Interviewer: The target is the THUMP domain of a probable tRNA sulfurtransferase from Halothermothrix orenii: NQFIEKLKMVPGIVSLSPTAVCPLDFDSLKETSVKVLKDAINDYPATFKVETRRANKQFPYKSPEVSREIGAHLLRSINTPDHNILTVDVHNPRYTLKIEIRKKNIYVFTRS

The starting antibody Fv, with heavy (HC) and light (LC) chains each numbered sequentially, is: VH: EVTLKESGPALVKPTQTLTLTCTFSGFSFTSPKDLIGWIRQPPGKALEWLANISAEDRKHYNPSLKNRLTISKDTSKNQVVLTMTNMDPVDTATYYCAREDSDAFDVWGQGTMVTVSS VL: DIQMTQSPSSLSASVGDRVTITCLASEDKDITVAWYQQKPGKAPKLLIYADDTLQSGVPSRFSGSGSGTDYTLTISSLQPEDFATYYCQQADYYPETFGGGTKVEIK

The predicted pose of the binder on its target:
Amino acid sequence: NQFIEKLKMVPGIVSLSPTAVCPLDFDSLKETSVKVLKDAINDYPATFKVETRRANKQFPYKSPEVSREIGAHLLRSINTPDHNILTVDVHNPRYTLKIEIRKKNIYVFTRS
Amino acid sequence: EVTLKESGPALVKPTQTLTLTCTFSGFSFTSPKDLIGWIRQPPGKALEWLANISAEDRKHYNPSLKNRLTISKDTSKNQVVLTMTNMDPVDTATYYCAREDSDAFDVWGQGTMVTVSS
Amino acid sequence: DIQMTQSPSSLSASVGDRVTITCLASEDKDITVAWYQQKPGKAPKLLIYADDTLQSGVPSRFSGSGSGTDYTLTISSLQPEDFATYYCQQADYYPETFGGGTKVEIK
Repeated sequence: NQFIEKLKMVPGIVSLSPTAVCPLDFDSLKETSVKVLKDAINDYPATFKVETRRANKQFPYKSPEVSREIGAHLLRSINTPDHNILTVDVHNPRYTLKIEIRKKNIYVFTRS
Repeated sequence: EVTLKESGPALVKPTQTLTLTCTFSGFSFTSPKDLIGWIRQPPGKALEWLANISAEDRKHYNPSLKNRLTISKDTSKNQVVLTMTNMDPVDTATYYCAREDSDAFDVWGQGTMVTVSS
Repeated sequence: DIQMTQSPSSLSASVGDRVTITCLASEDKDITVAWYQQKPGKAPKLLIYADDTLQSGVPSRFSGSGSGTDYTLTISSLQPEDFATYYCQQADYYPETFGGGTKVEIK
């Protein structure tokens, strides 16, 4: 990923995922969030949290609402009875899914 | 022109249930970003947020009021209704409804004074 | 819950003075702040939203700024009609909360 390679050359940046872009709607955000987090997780069991920054105040849901709904969706979409366990850890997560809601698009990426 | 107007009783006895109606006009209340909220202000005191409701029927309440509040809407009448149970003299206040958009209340009703006394 | 602490609770100033009102958030959660003016017997009126965006019809002598936990409302040249109580507010997190208010008196 050319974007990631360029960022890794900047001092002070340790780990980033590719930034995914999706339309300003919740269903697109849900789909994109699943893809981004699944692609980032190497091993199970894993812990995560969702952090949302709402720069676009016209988006109808407040940041905590987005984080809660996307977190729940990730758990429902990734956990299975017979597979590795994904759980929420708000204090010391292995992965943080970052959501930035801007005027034209939503940006989704991980930090670990 | 967007307007909101509160209606309800001016006097309520302790322990009774207060029902306030907010009648709005000048907007359709169909956009998910719009909310209608209730705020109260005891005489000479600060504003206190009580509850809000969205066009999609998402509801939020001030937890300090221990489940005394119920908010509902009737879009066919352009109304939002707040019910507050077990009224006490400390609940004496002016009650406002207001439209919330972009995390701010941009249009307010004139308010209605509710006095709670024996 | 995020508490908003306003200071001062009251102040007196002369026409033409620069007035600054401070609002402190109890937590640094990247909130945005709205400011309201309320005159006696009237409903509050929105002045500033999203920290620094002036509501339509509000005079340009009003401005807002701040980030983190510290937010300010500034009136650059106080006018006689600015006698009022001012409130800050955050609505990024439920419950939504207002500051305690600042009463501005004209000397």

Designer: All structures and binding effects here come from computational prediction, not laboratory measurement.

Interviewer: Would H to N at HC position 60, with Y to T at LC position 94, be expected to raise or lower binding?

Designer: Raise it greatly, most likely. In CDR-H2, N60 keeps histidine's hydrogen bond to target E65, packs against it and also bonds to R68. In CDR-L3, T94 rests on target P64, whereas tyrosine lay against K62. Neither mutation can be credited alone, and both enter the parent sequence.

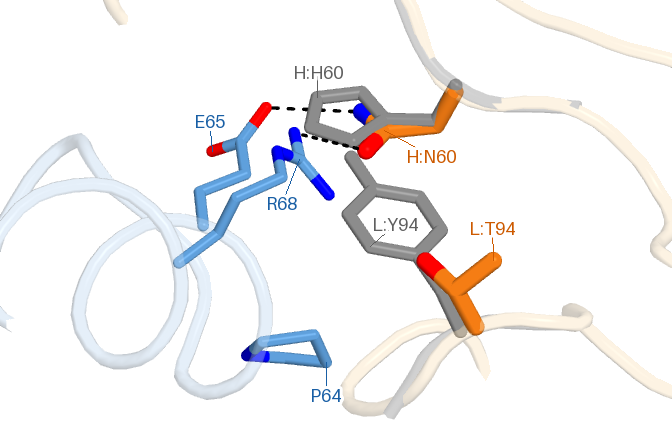
HC H to N at position 60 and LC Y to T at position 94, overlaid on the new pose near target P64, E65 and R68, with old side chains gray, new ones orange and target residues blue. The close-ups each come from a single predicted structure, whose polar contacts are dashed; only those that persist from model to model count as bonds in the text.

Interviewer: Hypothetically, would K to Q at HC position 33, plus R to F at HC position 58, make binding worse or better?

Designer: Far worse, by prediction. In the parent sequence, CDR-H1's K33 contacts target Q58 and P60, while CDR-H2's R58 forms a salt bridge with target E65. Losing that charge pair may matter, but the mutant cannot be placed reliably, and the two effects are inseparable. Both mutations are dropped.

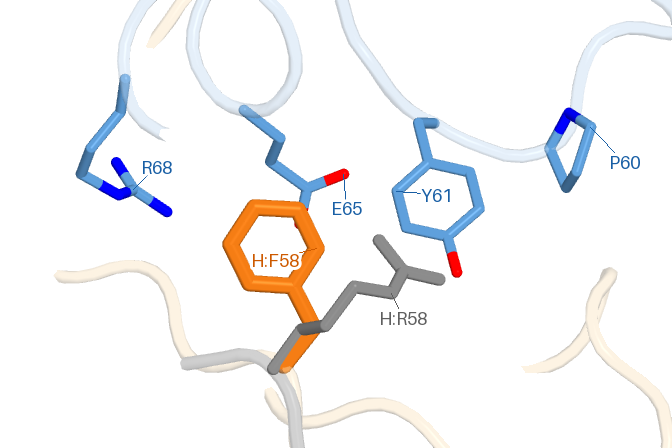
HC R to F at position 58, laid onto the parent pose near target P60, Y61, E65 and R68.

Interviewer: After E to F at HC position 56 and R to W at HC position 58, does the antibody bind more or less avidly?

Designer: Much less avidly, the prediction suggests, so neither stays. These CDR-H2 aromatics replace E56's hydrogen-bonding group at target Y61 and R58's charge at target E65. They may be too bulky or nonpolar here, though there is no trustworthy mutant structure to check.

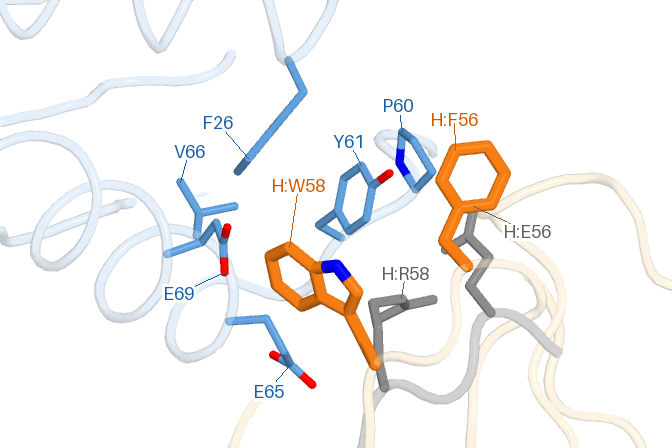
HC E to F at position 56 and R to W at position 58, near target Y61, E65 and E69.

Interviewer: Would D to R at LC position 92 raise or lower binding?

Designer: It is expected to lower it sharply. D92 in CDR-L3 forms salt bridges with target R54 and K57. How the mutant would sit is uncertain, but arginine presumably turns that attraction into repulsion. Aspartate stays.

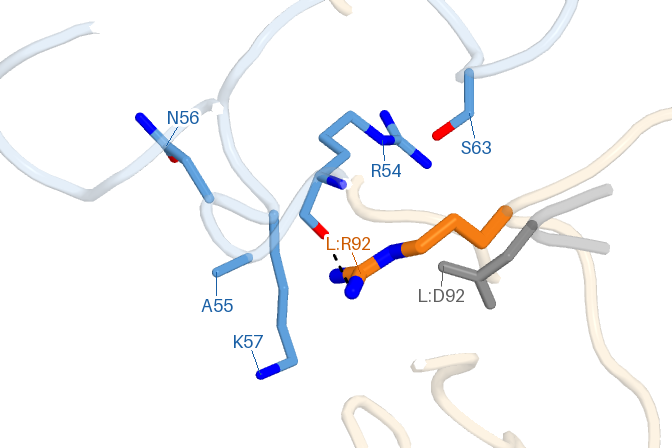
LC D to R at position 92, near target R54, K57 and S63.

Interviewer: Would D to Y at HC position 103 make this a worse or better binder?

Designer: A far worse one, as modelled. D103 in CDR-H3 pairs with target R54 and K62, while the mutant yields no dependable binding arrangement. A large neutral ring is probably a poor substitute for a carboxylate between positive charges. The parent sequence stands.

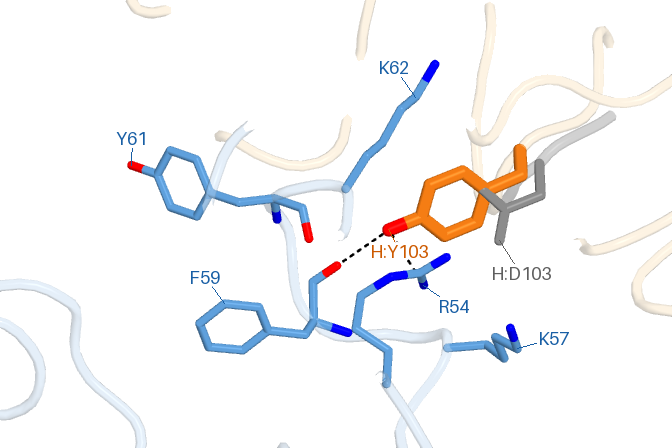
HC D to Y at position 103, near target R54, K57 and K62.

Interviewer: After L to Y at HC position 35, is binding more or less avid?

Designer: More avid, according to the prediction. Leucine in CDR-H1 only grazes target K62. Tyrosine packs against target K62 and E65, and hydrogen-bonds to E65 and the P60 backbone. Its reach and hydroxyl seem to exploit underused space, although HC E56 loses its bond to target Y61. Y35 joins the parent sequence.

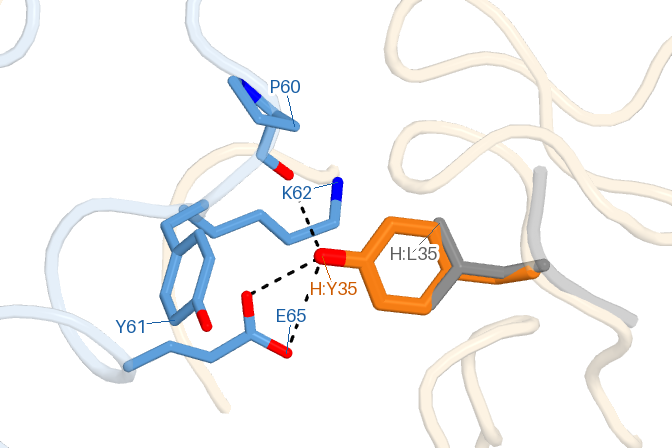
HC L to Y at position 35, near target P60, K62 and E65.

Interviewer: Relative to that parent sequence, would R to M at HC position 58 be expected to raise or lower binding?

Designer: Lower it, most likely. Methionine still lies against target Y61 and E65 and also reaches E69, but lacks arginine's salt bridge to E65 and hydrogen bond to the P60 backbone. Extra packing apparently cannot repay those polar losses, so arginine remains.

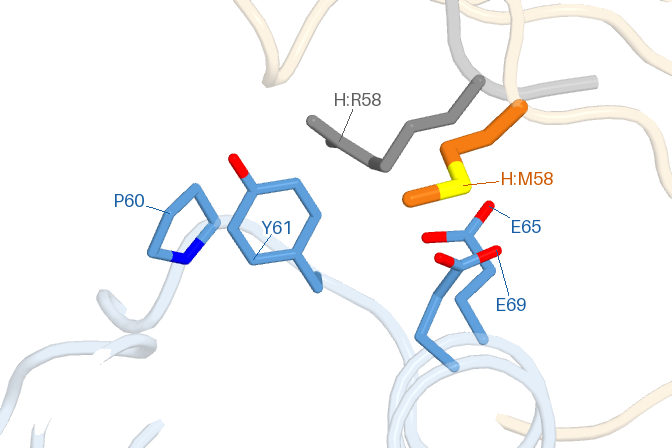
HC R to M at position 58, near target P60, Y61, E65 and E69.

Interviewer: Hypothetically, would Y to I at HC position 35 be worse or better for binding?

Designer: Worse, by prediction. Like the original leucine, isoleucine hardly reaches target K62, and the hydrogen bonds to P60 and E65 disappear. This suggests that hydrophobicity alone is insufficient here. Tyrosine is kept.

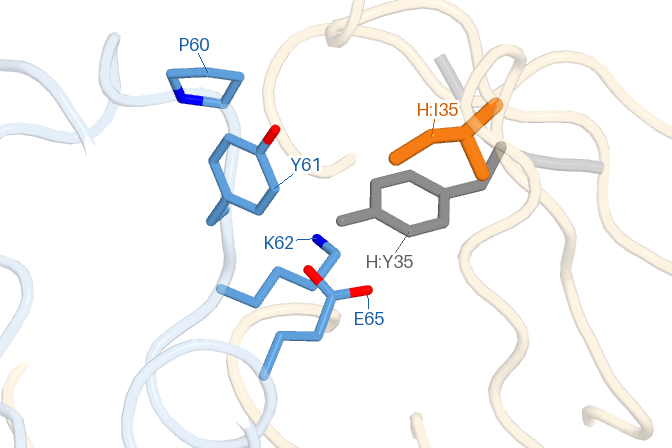
HC Y to I at position 35, near target P60, K62 and E65.

Interviewer: With Y to Q at LC position 93, does the antibody bind more or less avidly?

Designer: Less avidly, as computed. Y93 in CDR-L3 sits against target S63 and P64, which glutamine merely brushes. LC D92 gains hydrogen bonds to target S63, but a broad ring against proline appears to be worth more. Y93 stays.

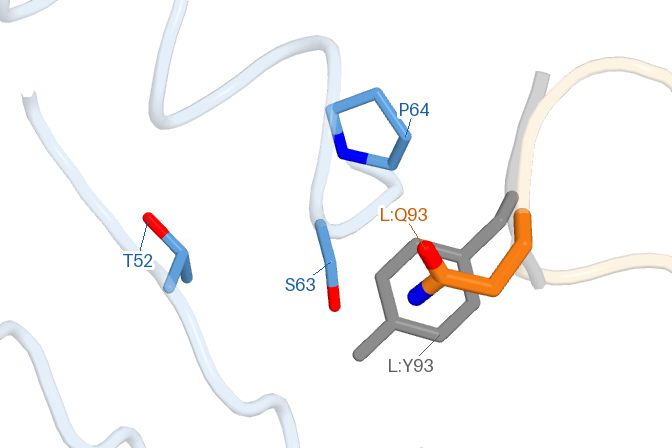
LC Y to Q at position 93, near target T52, S63 and P64.

Interviewer: Should A to D at LC position 91 raise or lower binding?

Designer: Predicted binding falls steeply, so alanine remains. Either residue at this CDR-L3 position makes a backbone hydrogen bond to target K62, and in the mutant LC D92 even gains a bond to target S63. The contacts don't explain the drop. Perhaps a carboxylate is costly to bury here.

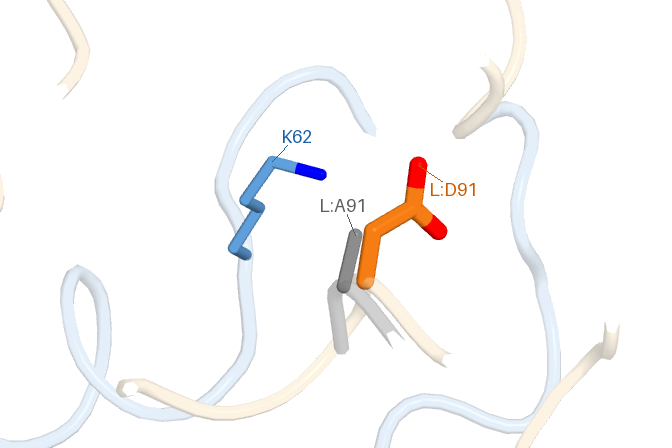
LC A to D at position 91, near target K62.

Interviewer: Would D to S at HC position 103 make binding worse or better?

Designer: Much worse, in the prediction. Serine manages a hydrogen bond to target R54, but aspartate's salt bridges to R54 and K62 are gone. Since a small residue suffers as tyrosine does, lost charge is a likelier common cause than crowding. The mutation is discarded.

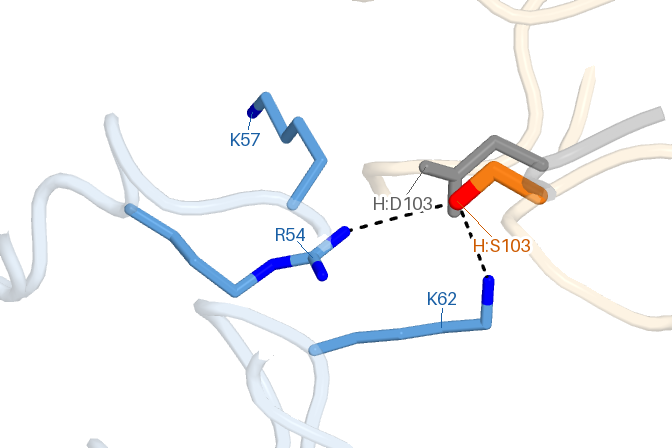
HC D to S at position 103, near target R54, K57 and K62.

Interviewer: After T to F at LC position 94, is the target bound more or less avidly?

Designer: More avidly, the modelling suggests. Threonine packs only against target P64, whereas phenylalanine spans K62, P64 and E65. Its ring plausibly covers both the proline and the hydrocarbon stems of the charged residues. HC E56 also regains its bond to target Y61, while HC K59 loses a backbone bond to target R68. F94 is carried forward.

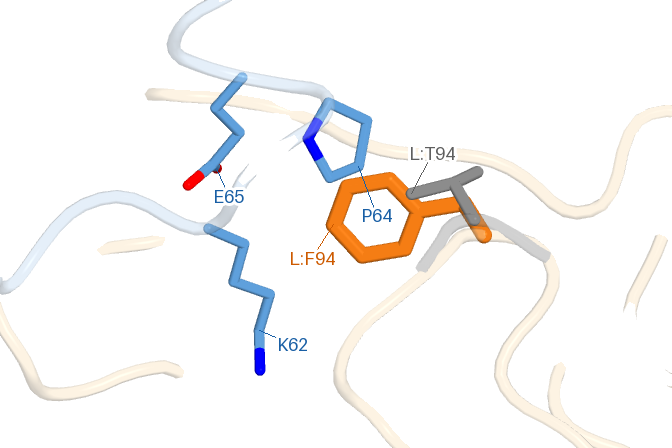
LC T to F at position 94, near target K62, P64 and E65.

Interviewer: Against this parent sequence, would N to Y at HC position 60 be expected to raise or lower binding?

Designer: Lower it greatly, most likely. Tyrosine retains asparagine's hydrogen bonds to target E65 and R68, but HC Y35 and R58 both lose theirs to the target P60 backbone. The larger side chain may unsettle its neighbours while satisfying its own partners. Asparagine stays.

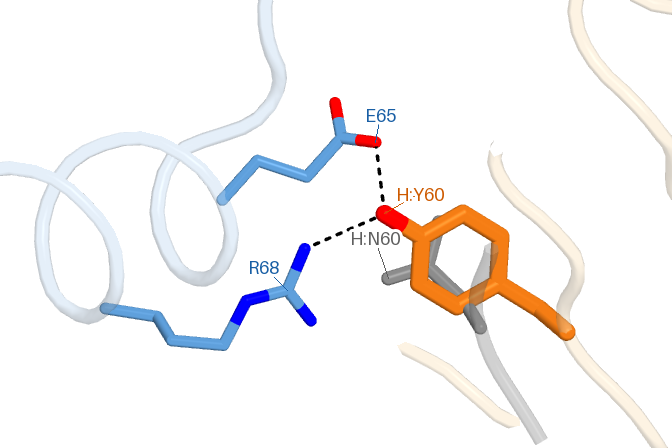
HC N to Y at position 60, near target E65 and R68.

Interviewer: Hypothetically, is D to N at HC position 103 worse or better for binding?

Designer: Worse, as predicted, so it is not adopted. Asparagine offers a hydrogen bond to target K62 in place of the salt bridges to R54 and K62. It has nearly aspartate's shape but is neutral, making this the cleanest sign that the charge matters.

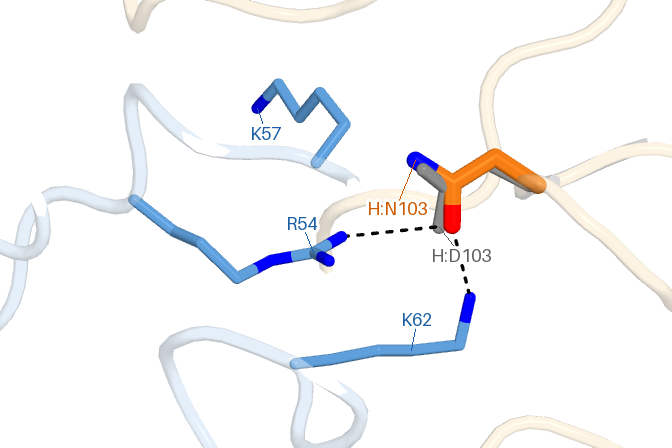
HC D to N at position 103, near target R54, K57 and K62.

Interviewer: After D to H at HC position 103 and T to D at LC position 32, is binding more or less avid?

Designer: Less avid, by computation. Histidine contacts target K57 and Q58 instead of bridging R54 and K62. In CDR-L1, D32 leans on target K57 just as threonine does, without forming a salt bridge. The added acid apparently fails to replace the one removed, though neither effect is isolated. The parent sequence is unchanged.

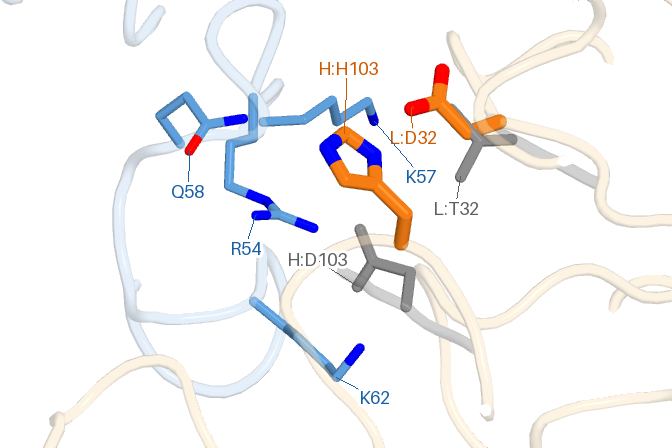
HC D to H at position 103 and LC T to D at position 32, near target R54, K57, Q58 and K62.

Interviewer: Would F to Y at LC position 94, with E to F at LC position 96, raise or lower binding?

Designer: A large fall is expected, and neither is kept. Y94 covers target K62, P64 and E65 as phenylalanine does, and LC position 96 only skims K62 either way. HC E56 loses its bond to target Y61, but the contacts explain little. Removing an acid near target K62 might contribute, as might the added bulk or hydroxyl.

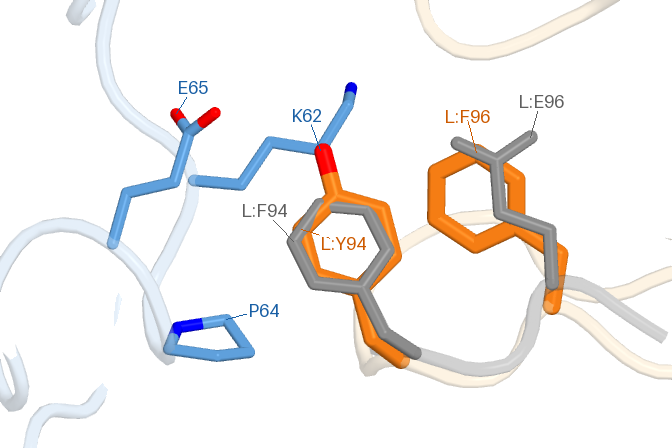
LC F to Y at position 94 and E to F at position 96, near target K62, P64 and E65.

Interviewer: Which design comes out best overall?

Designer: The one with L to Y at HC position 35, H to N at HC position 60 and, by way of threonine, Y to F at LC position 94. Its interface is confidently modelled, and it is predicted to bind far better than the start: VH: EVTLKESGPALVKPTQTLTLTCTFSGFSFTSPKDYIGWIRQPPGKALEWLANISAEDRKNYNPSLKNRLTISKDTSKNQVVLTMTNMDPVDTATYYCAREDSDAFDVWGQGTMVTVSS VL: DIQMTQSPSSLSASVGDRVTITCLASEDKDITVAWYQQKPGKAPKLLIYADDTLQSGVPSRFSGSGSGTDYTLTISSLQPEDFATYYCQQADYFPETFGGGTKVEIK

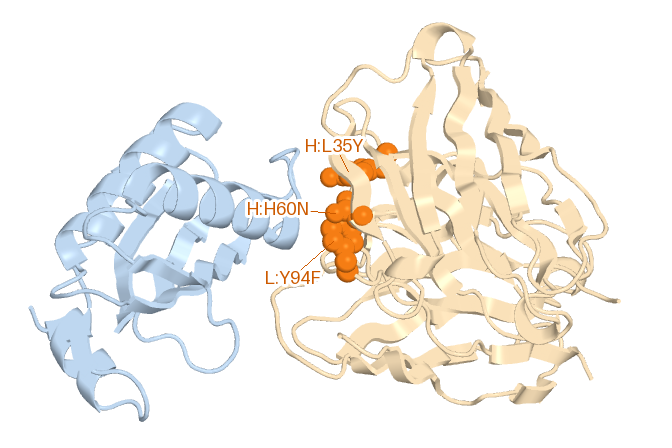
The whole final complex, with the target pale blue, the binder pale orange and side chains that differ from the start as orange spheres.

Interviewer: What does this target want from a binder?

Designer: The predictions favor acids facing its basic patch of R54, K57 and K62, especially aspartates at HC 103 and LC 92. HC E100 also pairs with target K62, and LC D30 with target R53, though no mutant tests either. Around target E65, they favor arginine at HC 58 for the salt bridge, a compact asparagine at HC 60 that also reaches target R68, and tyrosine at HC 35 to link E65 with the target P60 backbone. Over target P64, they favor aromatic rings, namely LC Y93 and F94.

They argue against neutralizing or reversing the tested charge pairs, giving up the rings at HC 35 or LC 93, and putting a bulky tyrosine at HC 60 or an aspartate at LC 91. LC Y94 combined with F96 is also disfavored. Charges seem to help where they meet an opposite charge, and rings where they add packing without disturbing neighbouring hydrogen bonds.